Mutating a minibinder against an orphan protein from Vibrionales

The target is an orphan protein from Vibrionales, possibly just one domain of it: MNKPLSLLLAASALFSAPLLADTDKQETIKKIQSQVNSWIDIQVAPQSSIIQKMVFDCEFYSATPYIKSPDGSESSSGSYRFYSQKGVLGTVTEPFTTQPLPELTMCLKEDFTLANQDQAQLLFEAIETVYPNHSMFDENFPKEIIKKPNGWHFIDGEIFDDKKGYIIETTPQGKVTKIIRSLNL

Starting binder: MTPKEKFIEWIESQIKMNAFLAIKTAKRLKNSSDPDDREKFKKKIKEALEKIDFYMRLMEEVLQ

A model of the two together, with the target as the first chain:
Amino acid sequence: MNKPLSLLLAASALFSAPLLADTDKQETIKKIQSQVNSWIDIQVAPQSSIIQKMVFDCEFYSATPYIKSPDGSESSSGSYRFYSQKGVLGTVTEPFTTQPLPELTMCLKEDFTLANQDQAQLLFEAIETVYPNHSMFDENFPKEIIKKPNGWHFIDGEIFDDKKGYIIETTPQGKVTKIIRSLNL
Amino acid sequence: MTPKEKFIEWIESQIKMNAFLAIKTAKRLKNSSDPDDREKFKKKIKEALEKIDFYMRLMEEVLQ
């Protein structure tokens, strides 16, 4: 009796799963946009990183301001970040000074453990996808991962002859307790 | 901190870091005699100054 309706609902379900995921991201983008919309043209996009999804349970978004140049073209230079975690929206601490990055620690999956070099490599790569543009620093610097007694040091460059990167503090069992940006490792 | 204050703080940090980069690179240019290095350093300084100009214009937009 309702075969045409049932087929329509089934077809809608098959095509709706990807569209529903896109709709949730679009709703999050709209929420971010409403917080920034009154200042300037800011374009918001999800970061869409597989590596992030292996490490973090947050979704990260980039907010990129644009300015119209005198010749009518639009330009941008960098972005800042928002996170979304279980419907809670917030800004992400930016890594331009030595300071804790509490949103990265908060966003770590509960079962993520940092016990070996492969897990350290994965975390380092995930952090780098959250903050992909380090245009103020040498982007070709050979990255280093160094085990320390109470955690790890991730070195991603140097500035003023000092190493820079991240300090990762852990428990003895490898649970990450703090992620710190350091401009002087 | 409000979203606007966070945005302004971000702009300020970008200006400060590009200014430091420009100054540090200018010192390296002054002490370099290799023509290829000197050209690279001049380009990095120019790029840092262009970014500072962008962020100053961005600040003007947000403060209007």

All structures and binding outcomes here were computed, and none was checked by experiment.

Step 1. K24->Q changed a lysine in the binder's first helix that rested against target F160. Predicted binding was essentially unchanged, so the starting design remained the current lead. The glutamine touched target I159 as well as F160, and the positive charge appeared dispensable.

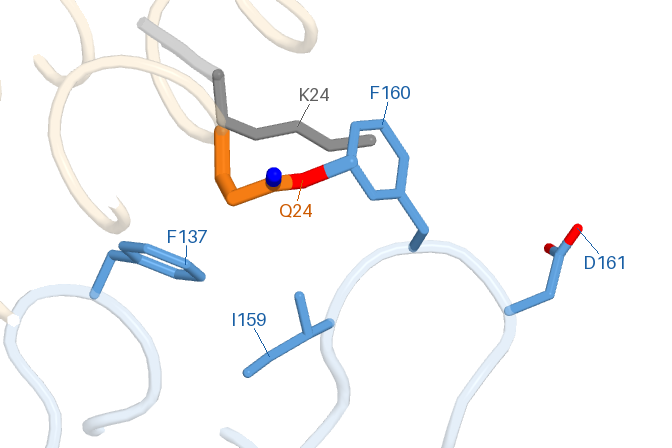
K24->Q near target I159, F160 and D161, with the old side chain in gray, the new one in orange and target residues in blue. Only one of the repeated predictions is pictured each time, with dashes for its possible hydrogen bonds; some don't hold up in repeat predictions, and the text doesn't count them.

Step 2. L21->I replaced a first-helix leucine in contact with target M136. The swap left predicted binding about the same and was not kept. Isoleucine also reached M136, suggesting that either branching pattern could supply this hydrophobic contact.

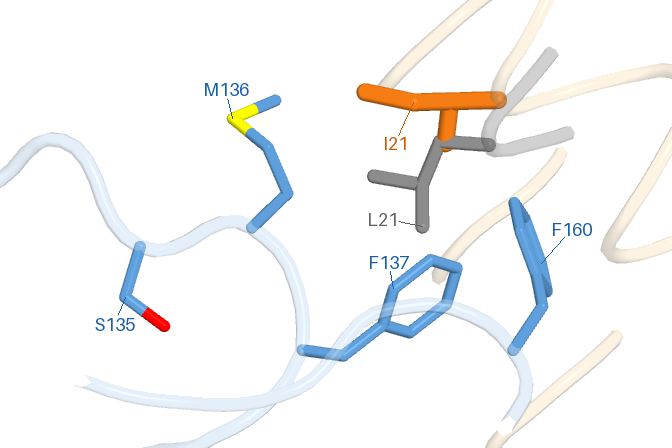
L21->I beside target M136, F137 and F160.

Step 3. L58->D altered the second helix, where the leucine sat against target I40, P65 and I67. Predicted binding was sharply reduced, and the mutation was discarded. The binder could no longer be placed reliably, probably because a short, charged side chain gave up hydrophobic packing and was costly to bury on this nonpolar patch.

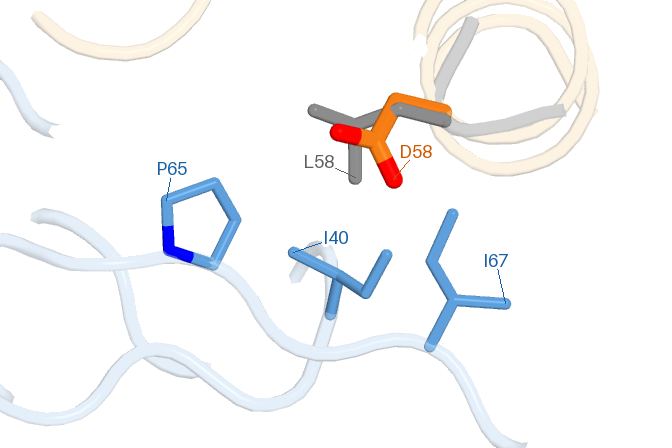
L58->D overlaid on the current lead's pose, with target I40, P65 and I67.

Step 4. F7->R exchanged a first-helix phenylalanine nestled among target W39, I40, I42, P65 and Y80. This greatly reduced predicted binding, and the current lead stood. No dependable binding mode emerged. A flexible, charged arginine was presumably a poor substitute for a flat ring among these aromatic and aliphatic groups.

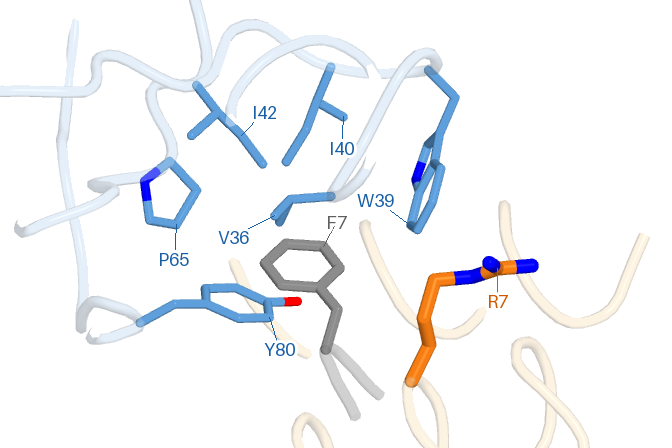
F7->R among target W39, I40, I42, P65 and Y80.

Step 5. K24->L returned to the first-helix lysine lying on target F160. With predicted binding effectively unchanged, the lysine stayed. Leucine kept the F160 contact. Since charged, polar and nonpolar residues had performed alike, a stretch of carbon chain beside the ring may have been all this position needed.

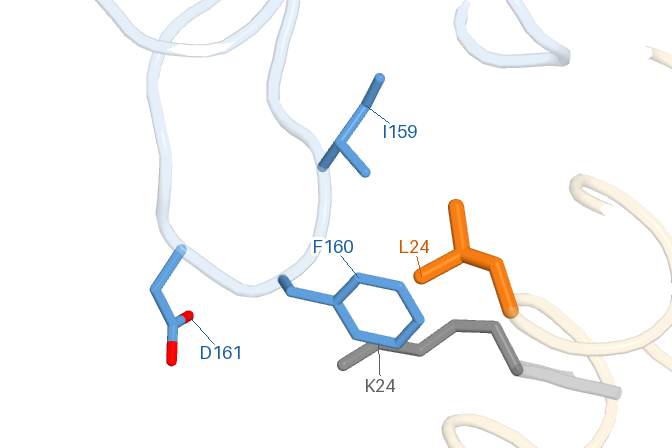
K24->L near target I159, F160 and D161.

Step 6. R57->E reversed the charge of a second-helix residue leaning on target I67. Predicted binding came out roughly unchanged, and the mutation was dropped. Glutamate still touched I67, while binder Y55 gained a hydrogen bond to target S77. The I67 contact likely depended on the side chain's carbons more than its charged tip.

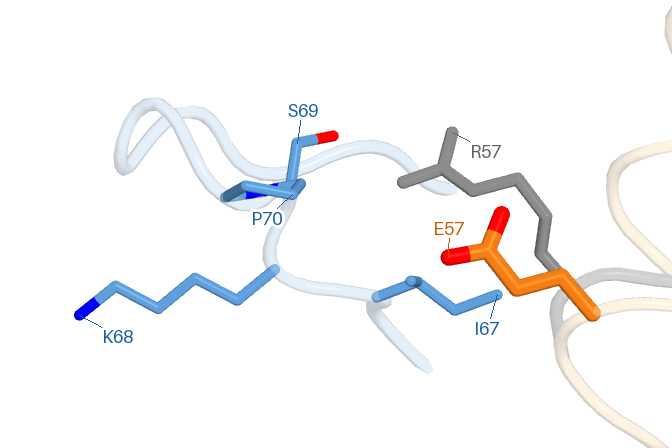
R57->E beside target I67, K68 and S69.

Step 7. F7->P/S13->N/R28->K/Y55->L changed both helices. In the first, F7 occupied the target patch around W39 and Y80, S13 grazed target F96, and R28 formed a salt bridge with target D161. In the second, Y55 lay on target S77 and hydrogen-bonded to the G78 backbone. Predicted binding was heavily reduced, and the set was rejected. The pose became uncertain. Proline, which removed the ring and tends to disrupt helices, was a plausible culprit, though its effect was not isolated.

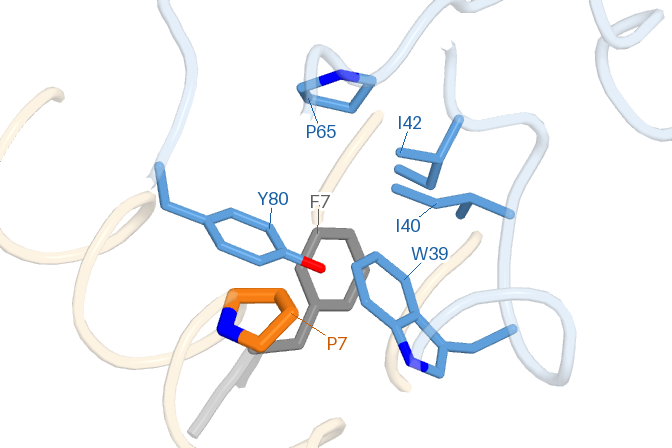
F7->P with target W39, I40, I42, P65 and Y80.

Step 8. V62->A trimmed a valine near the end of the second helix that only brushed target W39. The result was about unchanged predicted binding, so the current lead held. Alanine lightly touched target W39 and I40, while binder P3 and F7 lost their packing on W39. Those particular contacts seemed expendable.

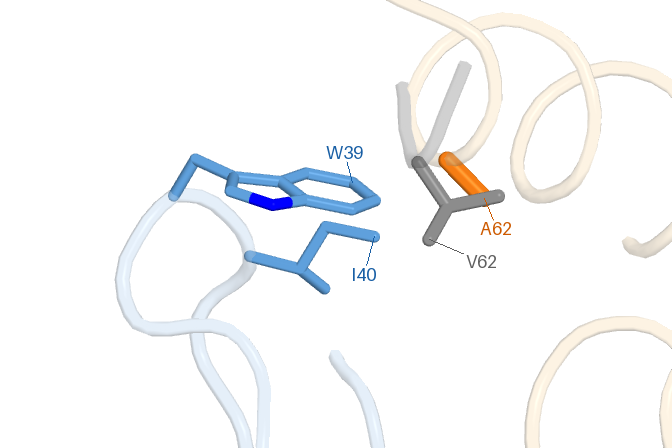
V62->A near target W39 and I40.

Step 9. F54->I replaced a second-helix ring spanning target I67, S76 and S77. Predicted binding was reduced, and phenylalanine was retained. The variant had no well-defined position on the target. Hydrophobicity alone seemed insufficient, perhaps because a compact, branched side chain could not cover these strand residues as a flat ring did.

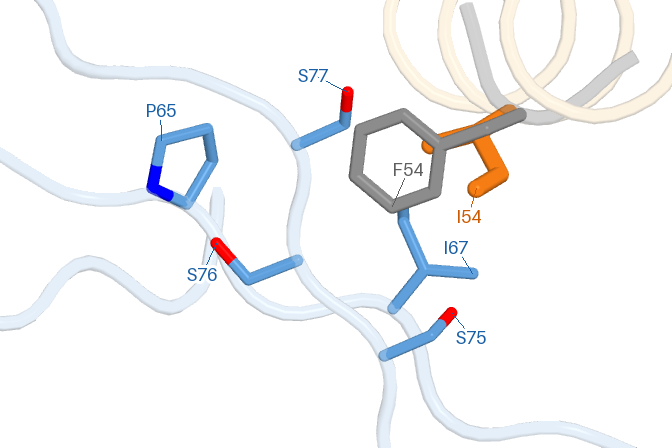
F54->I against target I67, S76 and S77.

Step 10. Q14->N shortened a first-helix glutamine touching target F96. This improved predicted binding, and the variant became the current lead. Asparagine kept that contact, binder W10 now reached F96 too, and binder Y55 gained a hydrogen bond to target S77. The shorter amide may have let the helix settle better around F96. The hydrogen bond alone was an unlikely explanation, having brought no gain in step 6.

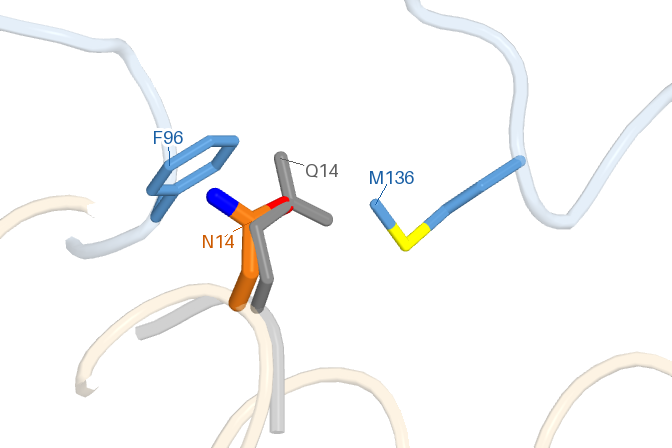
Q14->N beside target F96 and M136.

Step 11. R28->P/K44->F/L58->N/E61->D came next. First-helix R28 touched target F160 and paired with D161. On the second helix, K44 formed a salt bridge with target E139, L58 covered target I40, P65 and I67, and E61 touched I40. Predicted binding was severely reduced, and none of these was kept. No trustworthy pose was found. A polar residue at 58 echoed step 3, but the proline and the removal of salt-bridge partners could also have contributed.

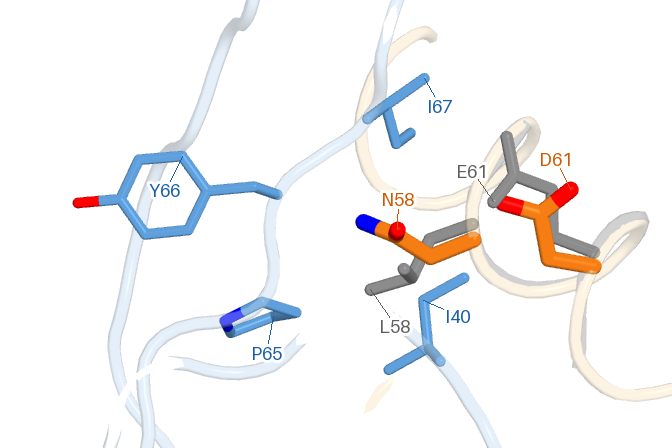
L58->N/E61->D overlaid on the current lead's pose, with target I40, P65 and I67.

Step 12. M17->Y swapped a first-helix methionine that contacted target F96 and M136. Predicted binding improved, making this the current lead, with N14 retained. Tyrosine packed against F96 but not M136, and the W10 contact with F96 and Y55 hydrogen bond to S77 from step 10 disappeared. Ring-against-ring packing may have suited F96 better, although the contacts alone did not explain the gain.

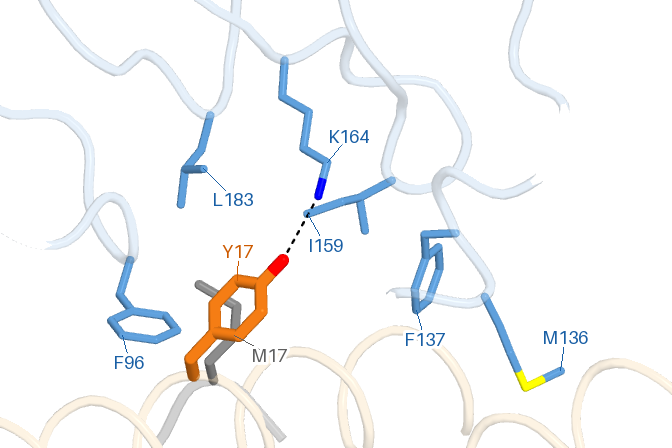
M17->Y near target F96, M136 and F137.

Step 13. L21->P/K24->L/E47->H/L58->F again involved both helices. In the first, L21 now touched target I159, and K24 touched I159 and F160. In the second, E47 skimmed target H134 and M136, and L58 sat on target I40, P65 and I67. The combination strongly reduced predicted binding and was set aside. The binder's placement was unresolved. A mid-helix proline or crowding at 58 could have been responsible, whereas K24->L had been tolerated earlier.

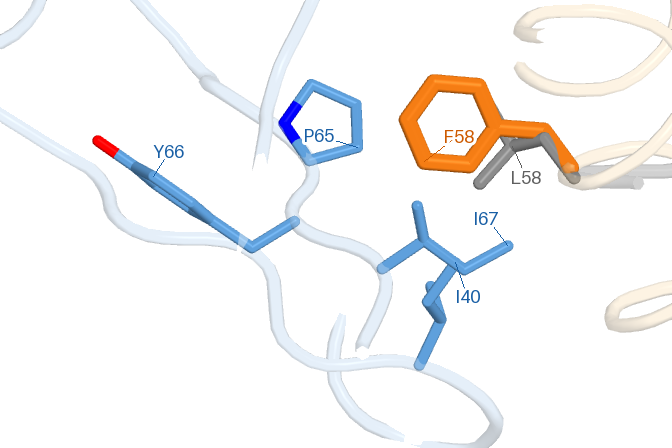
L58->F against target I40, P65 and I67.

Step 14. Y55->F removed the hydroxyl from the second-helix tyrosine that rested on target S77 and hydrogen-bonded to the G78 backbone. Predicted binding was more or less unchanged, and the current lead stayed. The ring still lay on S77, so the lost hydrogen bond apparently contributed little.

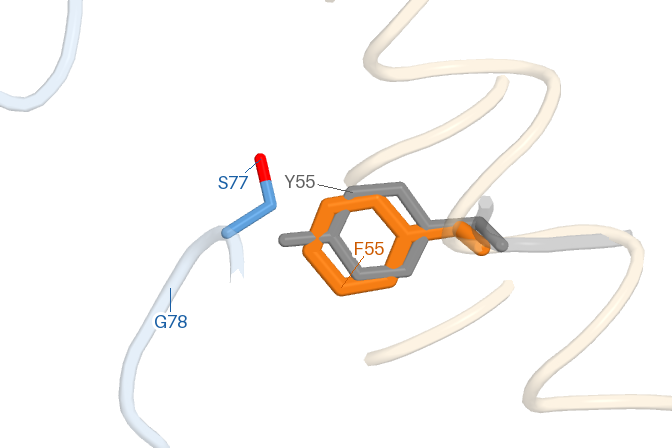
Y55->F beside target S77 and G78.

Step 15. Y17->H/F20->S/F41->P/F54->N replaced aromatics in both helices. In the first, Y17 touched target F96 and F20 touched target I159. In the second, F41 had no consistent target contact, and F54 spanned target I67, S76 and S77. Predicted binding was reduced by a wide margin, so the set was dropped. H17 still met F96, S20 and P41 made no stable contact, and N54 hydrogen-bonded to S77. Binder Y55 shifted its backbone hydrogen bond from target G78 to S77. These polar contacts probably could not offset the lost packing and a proline in the helix, but no single cause was isolated.

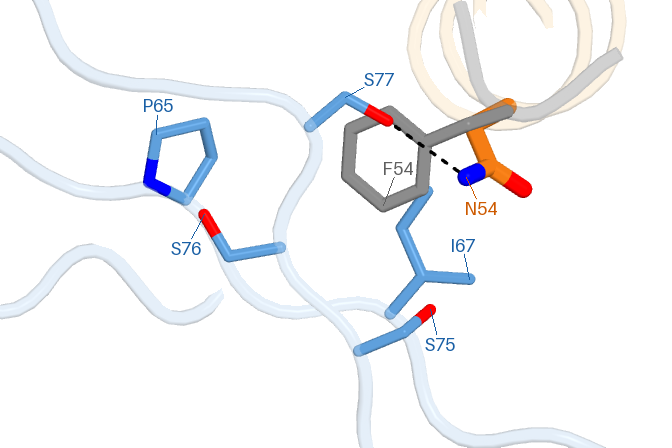
F54->N with target I67, S76 and S77.

Step 16. S32->T/K43->R/Y55->F/E61->K changed the binder's loop and second helix. Neither loop residue S32 nor K43 had a lasting target contact. Y55 lay on target S77 and bonded to the G78 backbone, and E61 touched target I40. Together the mutations improved predicted binding, and all entered the current lead. T32 made no steady contact, R43 reached target F137, F55 stayed on S77, and K61 lay against target I67. Arginine can pack well on aromatic rings, and lysine's carbon chain suits isoleucine, so either might have helped. Y55->F alone had been neutral, and the others were not tried separately.

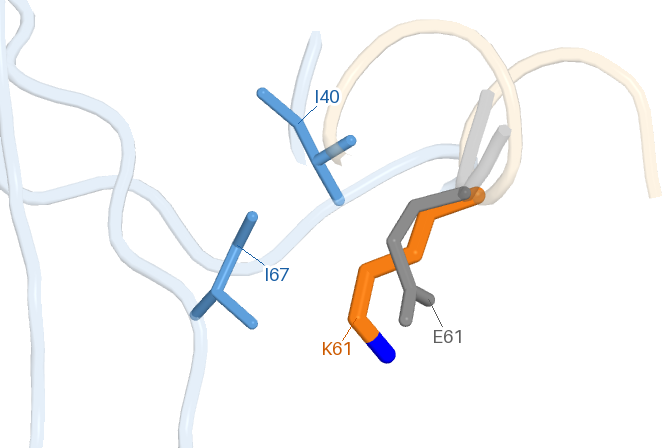
E61->K near target I40 and I67.

Step 17. F54->A cut back the second-helix ring, which now covered target P65, I67, S75, S76 and S77. Reduced predicted binding followed, and F54 stayed. Alanine made only glancing contact with I67 and S77. As with isoleucine, the likely problem was losing the ring's broad coverage.

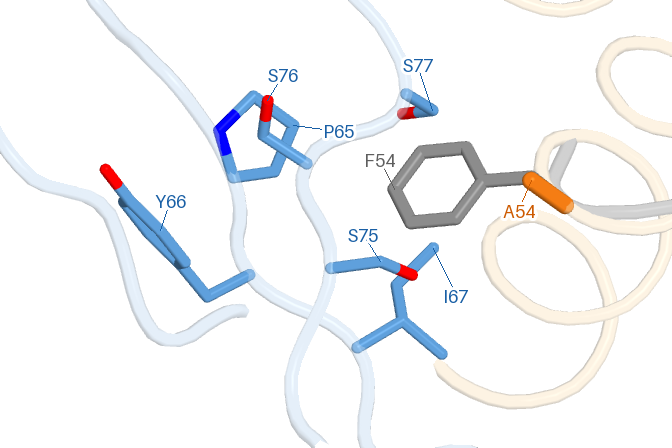
F54->A with target P65, I67, S75, S76 and S77.

The best design overall came from step 16 and carried Q14->N/M17->Y/S32->T/K43->R/Y55->F/E61->K. Its interface was confidently modelled, and predicted binding was greatly improved over the start.

Final binder: MTPKEKFIEWIESNIKYNAFLAIKTAKRLKNTSDPDDREKFKRKIKEALEKIDFFMRLMEKVLQ

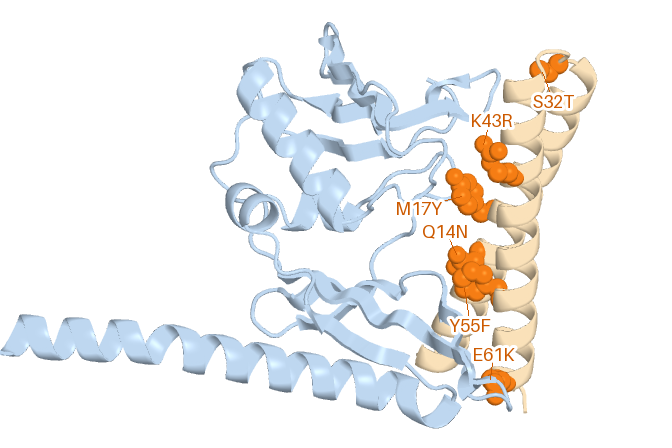
The final complex, with the target in pale blue, the binder in pale orange and side chains that differ from the start as orange spheres.

The predictions favored a binder anchored by nonpolar packing: an aromatic at 7 against target W39, I40 and Y80, leucine at 58 on target I40, P65 and I67, and phenylalanine at 54 across target I67 and S75 to S77. Binder W10 also lay on target P65, G78 to Y80 and E94, but was never mutated. Around target F96, a short amide at 14 and tyrosine at 17 were preferred. R43 on target F137 and K61 on target I67 were supported only as part of a group.

Binder positions 21, 24, 57 and 62 tolerated the single substitutions tried, and the ring at 55 did not need its hydroxyl. The predictions argued against arginine at 7, aspartate at 58 and smaller side chains at 54. Helical prolines also looked best avoided, although they only appeared alongside other mutations.